The target is a DUF7344 domain-containing protein from Halogranum.

Target sequence: MSVEDRGSTFTIATTDDDLDADIPAETASDVFANARRRAVLTCLRDRDSTMEIDELAEAVAAEEFGTSREEVPEDRFERVLVSLHHTHLPKLADASIVSITQTNGVHVTGNAAAFEVLA

Starting minibinder: MSYTIEDVFEDDGIRFLKLRFSKDMILWLTSEGSMVHIKNGKIELIPKEKASEFQKKVFEEYFKKQ

A model of the two together, with the target as the first chain:
Amino acid sequence: MSVEDRGSTFTIATTDDDLDADIPAETASDVFANARRRAVLTCLRDRDSTMEIDELAEAVAAEEFGTSREEVPEDRFERVLVSLHHTHLPKLADASIVSITQTNGVHVTGNAAAFEVLA
Amino acid sequence: MSYTIEDVFEDDGIRFLKLRFSKDMILWLTSEGSMVHIKNGKIELIPKEKASEFQKKVFEEYFKKQ
């Protein structure tokens, strides 16, 4: 169902036509099942689509904890950062939902089509 | 070599175990056999196939011998 919303959260506008096979249904189901992967996309959507990985982990941890970035406990930031490196960014990149560059630090760029399928 | 366990969490069906060996040396062990090494803010992913003998012994002690 398509929803047009001016809110601060990411809203996916979907119709039958918008859900044709750009991203396979089983791939989208697995990738978007994890709340942390969804939070990654929300953070990328709310910025210029590119973030350095430490900044991304801080933003995701803040979103998950419901705090400012300055107030995120270090252990929560570390958990997010480790799982982004080990699990989530590889899964997102393998599904072509993000692109990762490592020229000067690790930077993550979100694919605009992925923002439209985010539930 | 001695270490302490400082954190345990699960995400996406994967368990992560934080082992601290020194002020500057941390290893995150995963239930998949891979590891994340953090030293002085630098992160290195170590796939199971490239783990050192020491890292493999730590994995066996905490994930395979239970």

Every structure and every effect on binding described here is a computed prediction, not a measurement.

Do D12→T and V36→L weaken or strengthen the binder's hold on the target? They are predicted to weaken it, so the starting design remains the current lead. D12, in the loop between the binder's first two strands, forms salt bridges with the target's R37 and K91, hydrogen-bonds to N34 and rests against T87 and H88. Uncharged threonine only grazes this patch. On strand 4, the longer leucine trades valine's contacts with the target's V82 and H86 for H85, and the binder's L45 loses H86 too. Either change could be responsible.

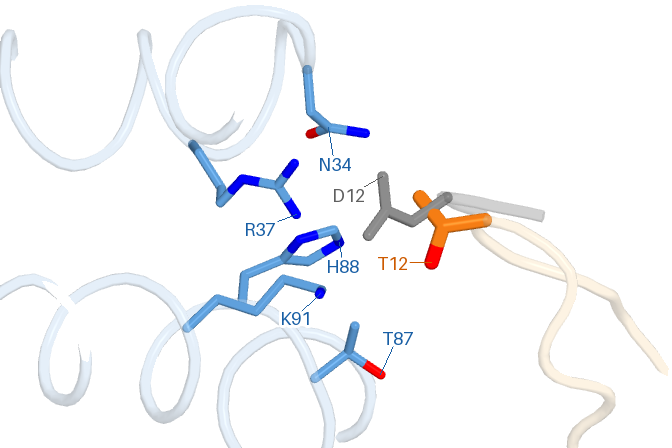
D12→T beside the target's N34, R37, T87, H88 and K91, with the old side chain in gray, the new one in orange and target residues in blue. Only one of the repeated predictions is pictured each time, with dashes for its possible hydrogen bonds; only those that persist from model to model count as bonds in the text.

Does D12→T with L45→F raise binding? It doesn't; predicted binding falls, and neither change is kept. Threonine again gives up the loop's salt bridges. On strand 5, the larger phenylalanine leaves the target's H86 for I53, H85 and V106. Along the binder's first strand, D7 and F9 lose the target's R79 while E10 pairs with it and with R36, which suggests that the effects spread well beyond the altered side chains.

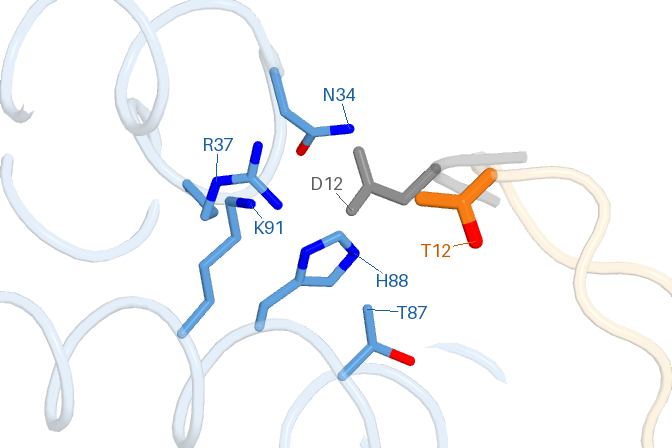
D12→T with the target's N34, R37, T87, H88 and K91.

How do D12→A and E32→Q rate: helpful, harmful or neutral? About neutral in the prediction, and the current lead stays. Binder loop position 32 only skims the target's H86 with either side chain. The surprise is alanine, which drops the salt bridges to the target's R37 and K91 at no evident cost. Exposed charge pairs compete with water and can be worth less than they look, so their loss alone probably doesn't explain the threonine results.

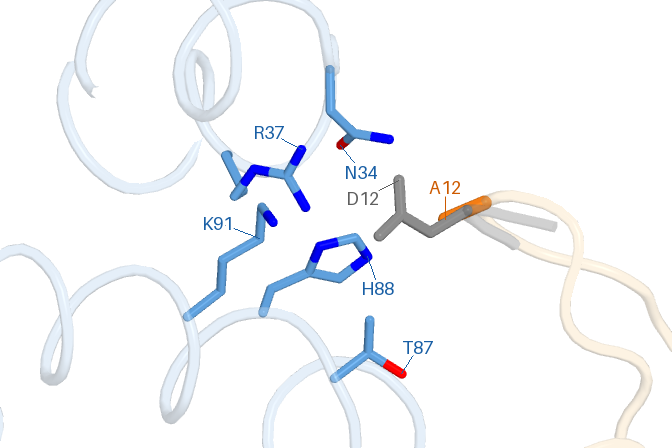
D12→A near the target's N34, R37, T87, H88 and K91.

Could D7→E, D11→N and V36→A boost affinity? No, they likely reduce it sharply, and all are dropped. In the current lead, strand 1 offers D7 to the target's R79, while D11 forms a salt bridge with R36 and hydrogen bonds with N34, S83 and H88. Asparagine keeps roughly that shape without the charge, and alanine shrinks the side chain covering the target's V82 and H86. The variant has no reliable placement on the target, so we can't see which contacts fail.

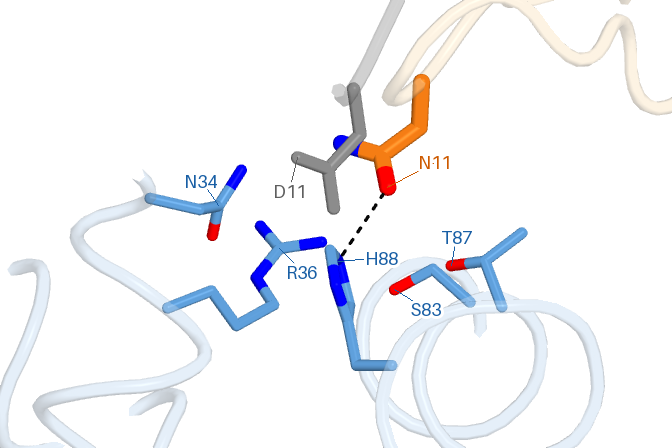
D11→N among the target's N34, R36, S83, T87 and H88.

Is the association weaker or stronger with F9→Q and D12→Q? It is modelled as weaker, and the current lead holds. F9, on strand 1, lies against the target's R79. Glutamine keeps that contact and adds a hydrogen bond to the arginine's backbone, but gives up the aromatic face. In the loop, Q12 stays against the target's T87 and H88 and hydrogen-bonds to R37, with no salt bridges. The new hydrogen bonds apparently don't repay what is lost.

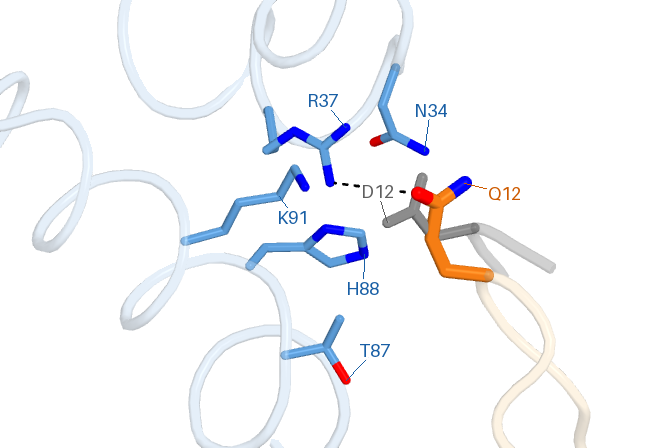
D12→Q facing the target's N34, R37, T87, H88 and K91.

Do D7→E, F16→A and L45→S raise binding? They don't; computed binding drops steeply, and they are discarded. F16, on strand 2, spans V82, S83 and H86 on a target helix, and L45 also meets H86. Neither alanine nor serine makes lasting contact. Meanwhile the binder's E7 loses the salt bridge to R79 but stays near the target's like-charged D75. Stripping away so much nonpolar surface is a plausible cause, though the acid may contribute.

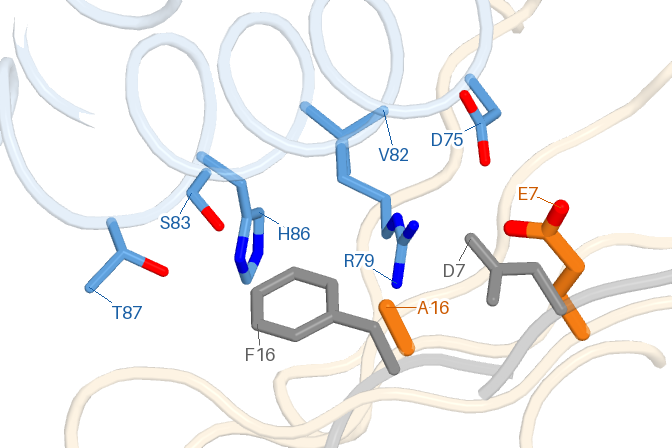
F16→A and D7→E with the target's D75, R79, V82, S83, H86 and T87.

Do F16→L and I43→V help, hurt or make no difference? They are predicted to help, and this variant becomes the current lead. Leucine keeps the target's V82 but lets go of S83 and H86. On strand 5, valine keeps H85 and releases L81, while the binder's F9 now reaches V82. Both replacements are smaller but still hydrophobic. A more comfortable fit is possible, but the contacts don't explain the gain.

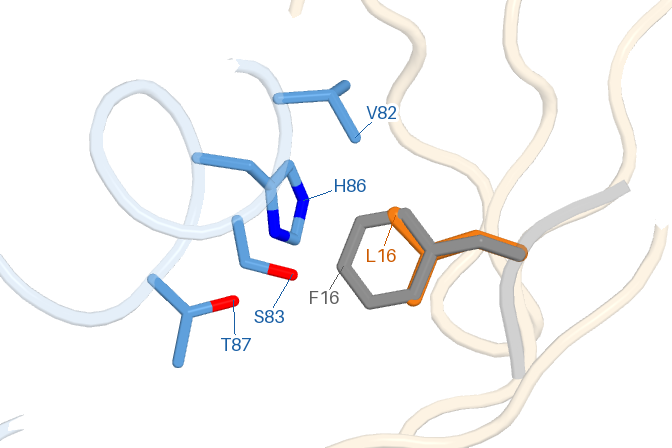
F16→L against the target's V82, S83, H86 and T87.

Could D7→E, V8→W and V43→Y boost affinity? No, it is expected to fall, so none is carried forward. E7 keeps the salt bridge to the target's R79 but sits near the negative E78. Next door on strand 1, the backbone hydrogen bond from position 8 to R79 disappears. Tyrosine spreads across the target's L81, V82 and H85, while the binder's F9 and L16 lose V82 and L45 loses H85. The bulky ring may be displacing its neighbors.

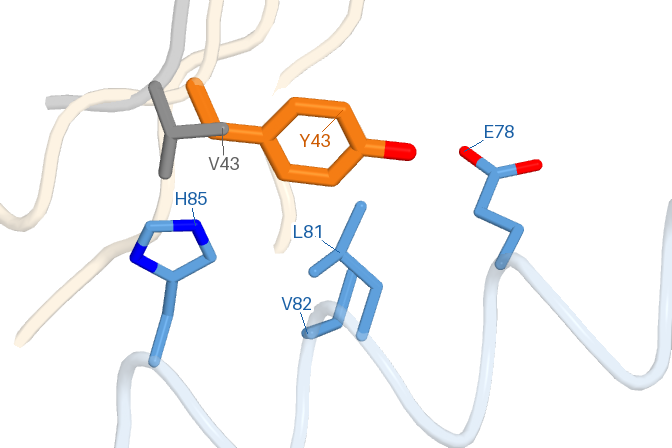
V43→Y alongside the target's E78, L81, V82 and H85.

Do D7→Y and L45→N weaken or strengthen the association? They weaken it greatly in the model, and the current lead is unchanged. Tyrosine replaces the salt bridge to the target's R79 with a hydrogen bond and close contact. Asparagine stays against the target's H85 and hydrogen-bonds to it. But the binder's V8 loses its backbone bond to R79, and F9 and V36 both come off V82. These polar contacts seem a poor exchange for a charge pair and nonpolar cover.

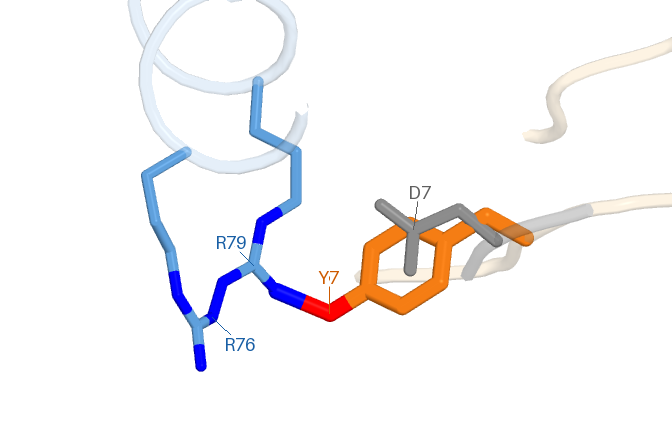
D7→Y next to the target's R76 and R79.

Do F9→N, I14→A and K18→A raise binding? They don't; predicted binding is far lower, and all are rejected. In the current lead, F9 covers the target's R79 and V82. On strand 2, I14 lies against the target's H86 and T87, and K18 pairs with E78. The changes remove hydrophobic bulk and a complementary charge together, and the model can no longer settle on a binding mode, so the blame can't be divided.

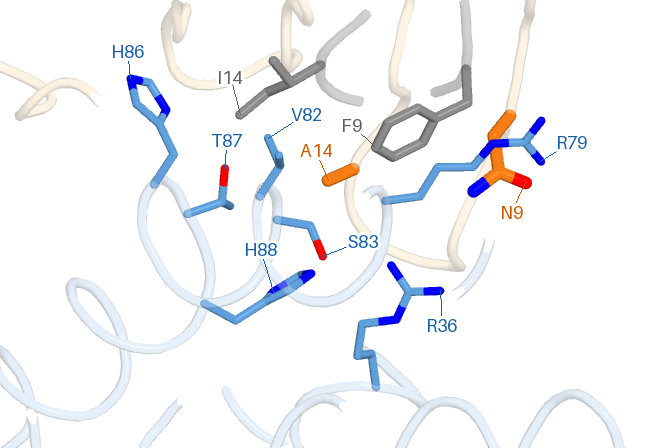
F9→N and I14→A with the target's R36, R79, V82, S83, H86, T87 and H88.

How do D7→P and V36→L rate? They are computed to hurt badly, and both are dropped. Proline removes the charge that pairs with the target's R79 and, lacking a backbone NH, tends to disrupt strands. Leucine lengthens the side chain facing the target's V82 and H86. No dependable complex emerges. Since V36→L still allowed one in the first trial, proline is the stronger suspect, though the partner change and the lead both differ.

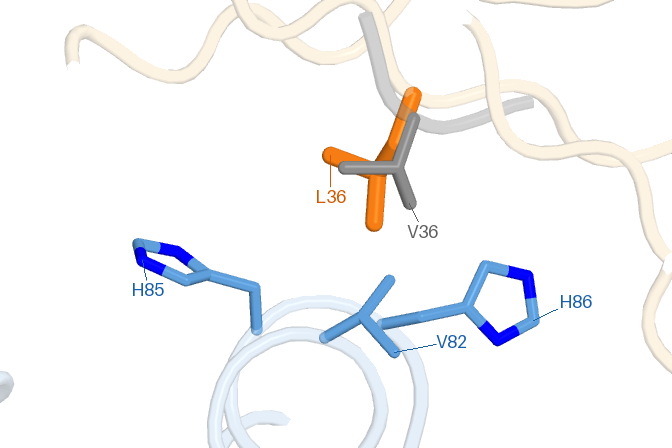
V36→L near the target's V82, H85 and H86, with the variant laid onto the earlier design's pose.

Could F9→M and D11→L boost affinity? No, a large loss is predicted, and the current lead stays. Methionine keeps the target's R79 but loses V82. Leucine can't reproduce aspartate's bonds to the target's N34, R36, S83 and H88, and settles against V82 and S83 instead. The whole binder shifts, and its D12 loses N34 and R37. This suggests that D11's polar network helps fix the binder's position.

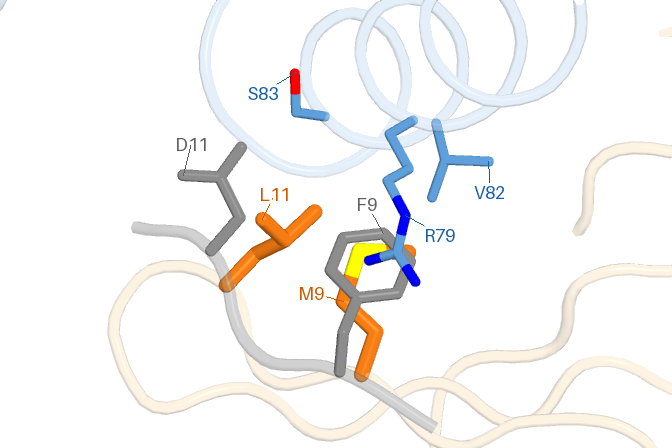
D11→L and F9→M by the target's R79, V82 and S83, with the old binder laid onto the new pose.

Is binding weaker or stronger with D12→L and I14→V? It is expected to be much weaker, so neither is kept. Leucine brings a greasy side chain to the loop facing the target's charged R37 and K91, and valine trims a carbon from the residue covering H86 and T87. The placement becomes too uncertain to read contacts. Given that alanine was tolerated at binder position 12, leucine's bulk or the shorter residue 14 seems likelier to matter than the missing charge alone.

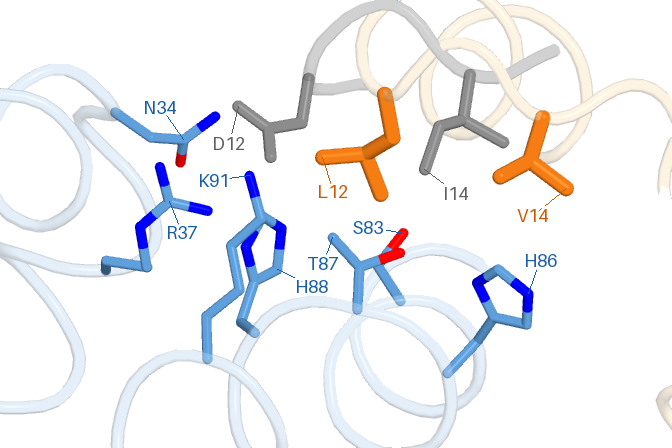
D12→L and I14→V with the target's N34, R37, S83, H86, T87, H88 and K91, the variant laid onto the earlier design's pose.

Do L16→F, I26→V and S52→K raise binding? They do, according to the prediction, giving a new current lead. The restored phenylalanine regains the target's S83 and H86. V26, on strand 3, just brushes the target's E78, and the binder's W28 and I38 now meet that glutamate, W28 with a hydrogen bond. Loop position 52 stays clear of the target before and after. Position 16 has now changed in both directions in improved designs, so the accompanying changes may matter more than the choice between leucine and phenylalanine.

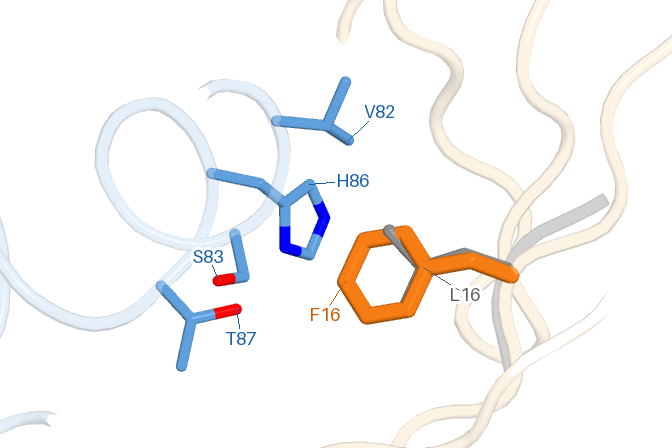
L16→F over the target's V82, S83, H86 and T87.

Do D11→G, D12→N and V26→M help, hurt or make no difference? They hurt a great deal in the model and are discarded. Glycine has no side chain to sustain D11's network, and N12 offers only a hydrogen bond to the target's H88. This leaves the target's R36, R37 and K91 without their acidic partners, a likely reason for the drop. Methionine, like valine, only grazes the target's E78, and the binder's W28 loses its hydrogen bond there.

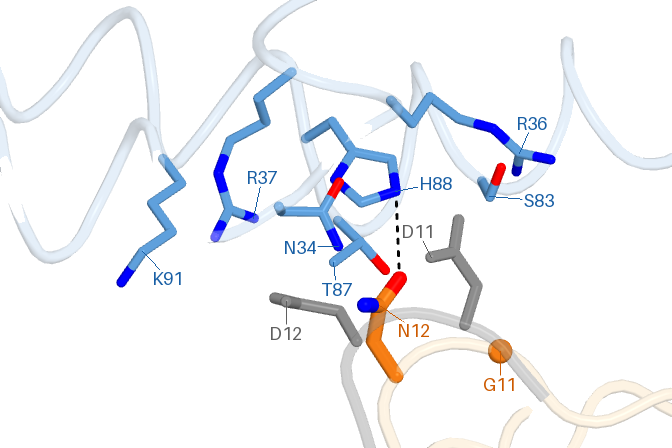
D12→N and D11→G amid the target's N34, R36, R37, S83, T87, H88 and K91.

Could V8→W and V26→K boost affinity? Yes, they are predicted to, and both join the current lead. Lysine's long chain lies against the target's E78 and ends in a salt bridge with it, where valine hardly reached. Tryptophan keeps position 8's backbone hydrogen bond to the target's R79 and adds no contact. The lysine is the more natural explanation, although neither change is tested alone.

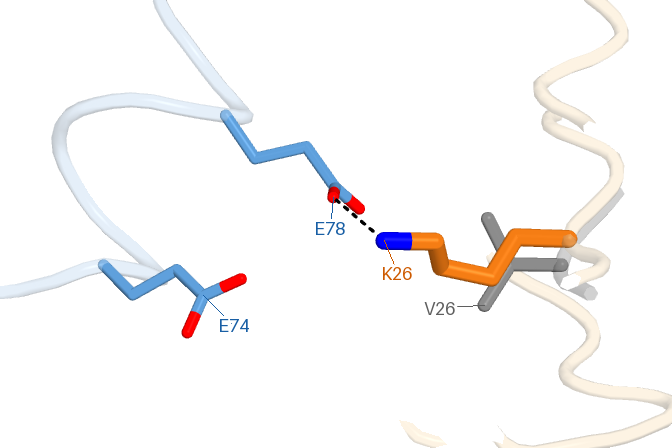
V26→K near the target's E74 and E78.

Do E32→P and L45→R weaken or strengthen the association? They are modelled to weaken it severely, and the current lead stands. Proline sits more closely against the target's H86 than glutamate did, but arginine keeps only H85 where leucine covered both histidines. The binder's V36 also loses H86, and W28 its hydrogen bond to E78. A charged residue may suit position 45 poorly, or proline may constrain its loop unfavorably.

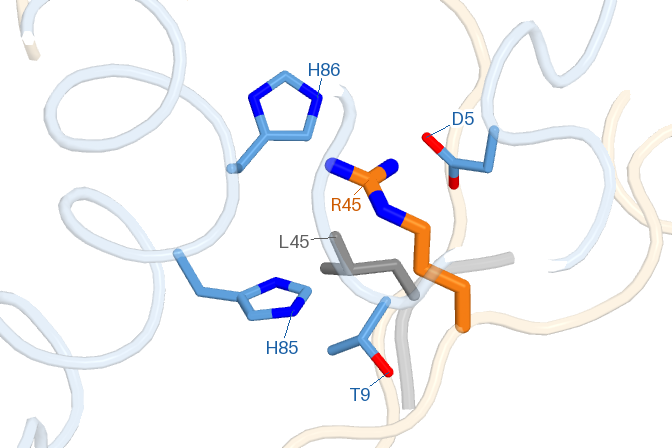
L45→R with the target's D5, T9, H85 and H86, the old binder laid onto the new pose.

Do F9→R, E32→K and V43→R raise binding? They don't; computed binding falls a long way, and none is kept. R9 puts a positive charge beside the target's R79. R43 leaves H85 for the target's F77 and L81 and a salt bridge with D54, while K32 makes a backbone hydrogen bond to H86. The binder shifts, with D7 and W8 losing R79 and D11 losing N34. The new bonds apparently can't offset the repulsion and the disturbed first strand.

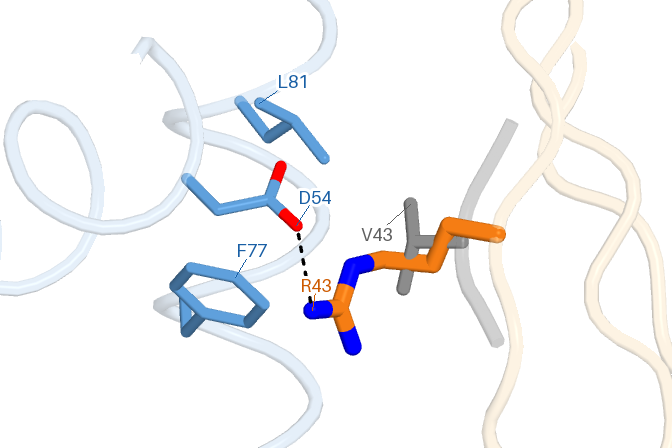
V43→R beside the target's D54, F77 and L81, with the old binder laid onto the new pose.

The best design overall carries V8→W, I26→K, I43→V and S52→K, with F16 back in place. Its predicted binding is far better than the starting design's, and its interface is modelled with confidence.

Final minibinder: MSYTIEDWFEDDGIRFLKLRFSKDMKLWLTSEGSMVHIKNGKVELIPKEKAKEFQKKVFEEYFKKQ

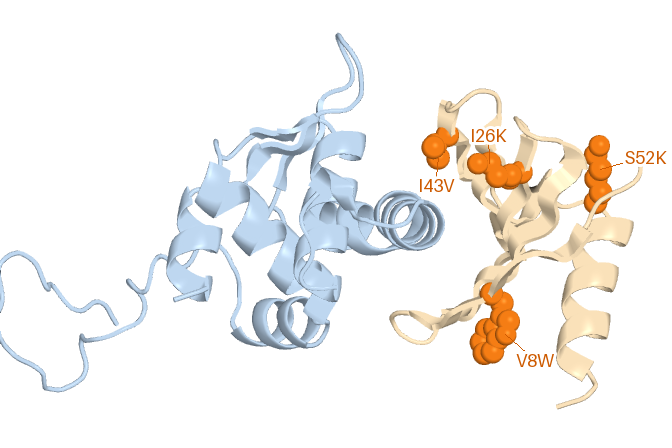
The final complex, with the target in pale blue, the binder in pale orange and side chains that differ from the start as orange spheres.

So what does this target want? The predictions favor a sheet that lays nonpolar side chains along the target's helical surface from R79 to T87: phenylalanine at binder position 9, isoleucine at 14, phenylalanine or leucine at 16, compact valines at 36 and 43, and leucine at 45. Around these they favor matched charges. The binder's D11 sits among the target's N34, R36, S83 and H88, D7 pairs with R79, and K18 and K26 meet E78, helped by W28. D12 complements the target's R37 and K91 but appears less essential, since alanine is tolerated.

With the caveat that every trial combines changes, the predictions argue against replacing the binder's D7 or D11, shrinking I14, cutting F16 down to alanine, enlarging positions 36 or 43, putting polar residues at 45, or placing a positive charge beside the target's R79.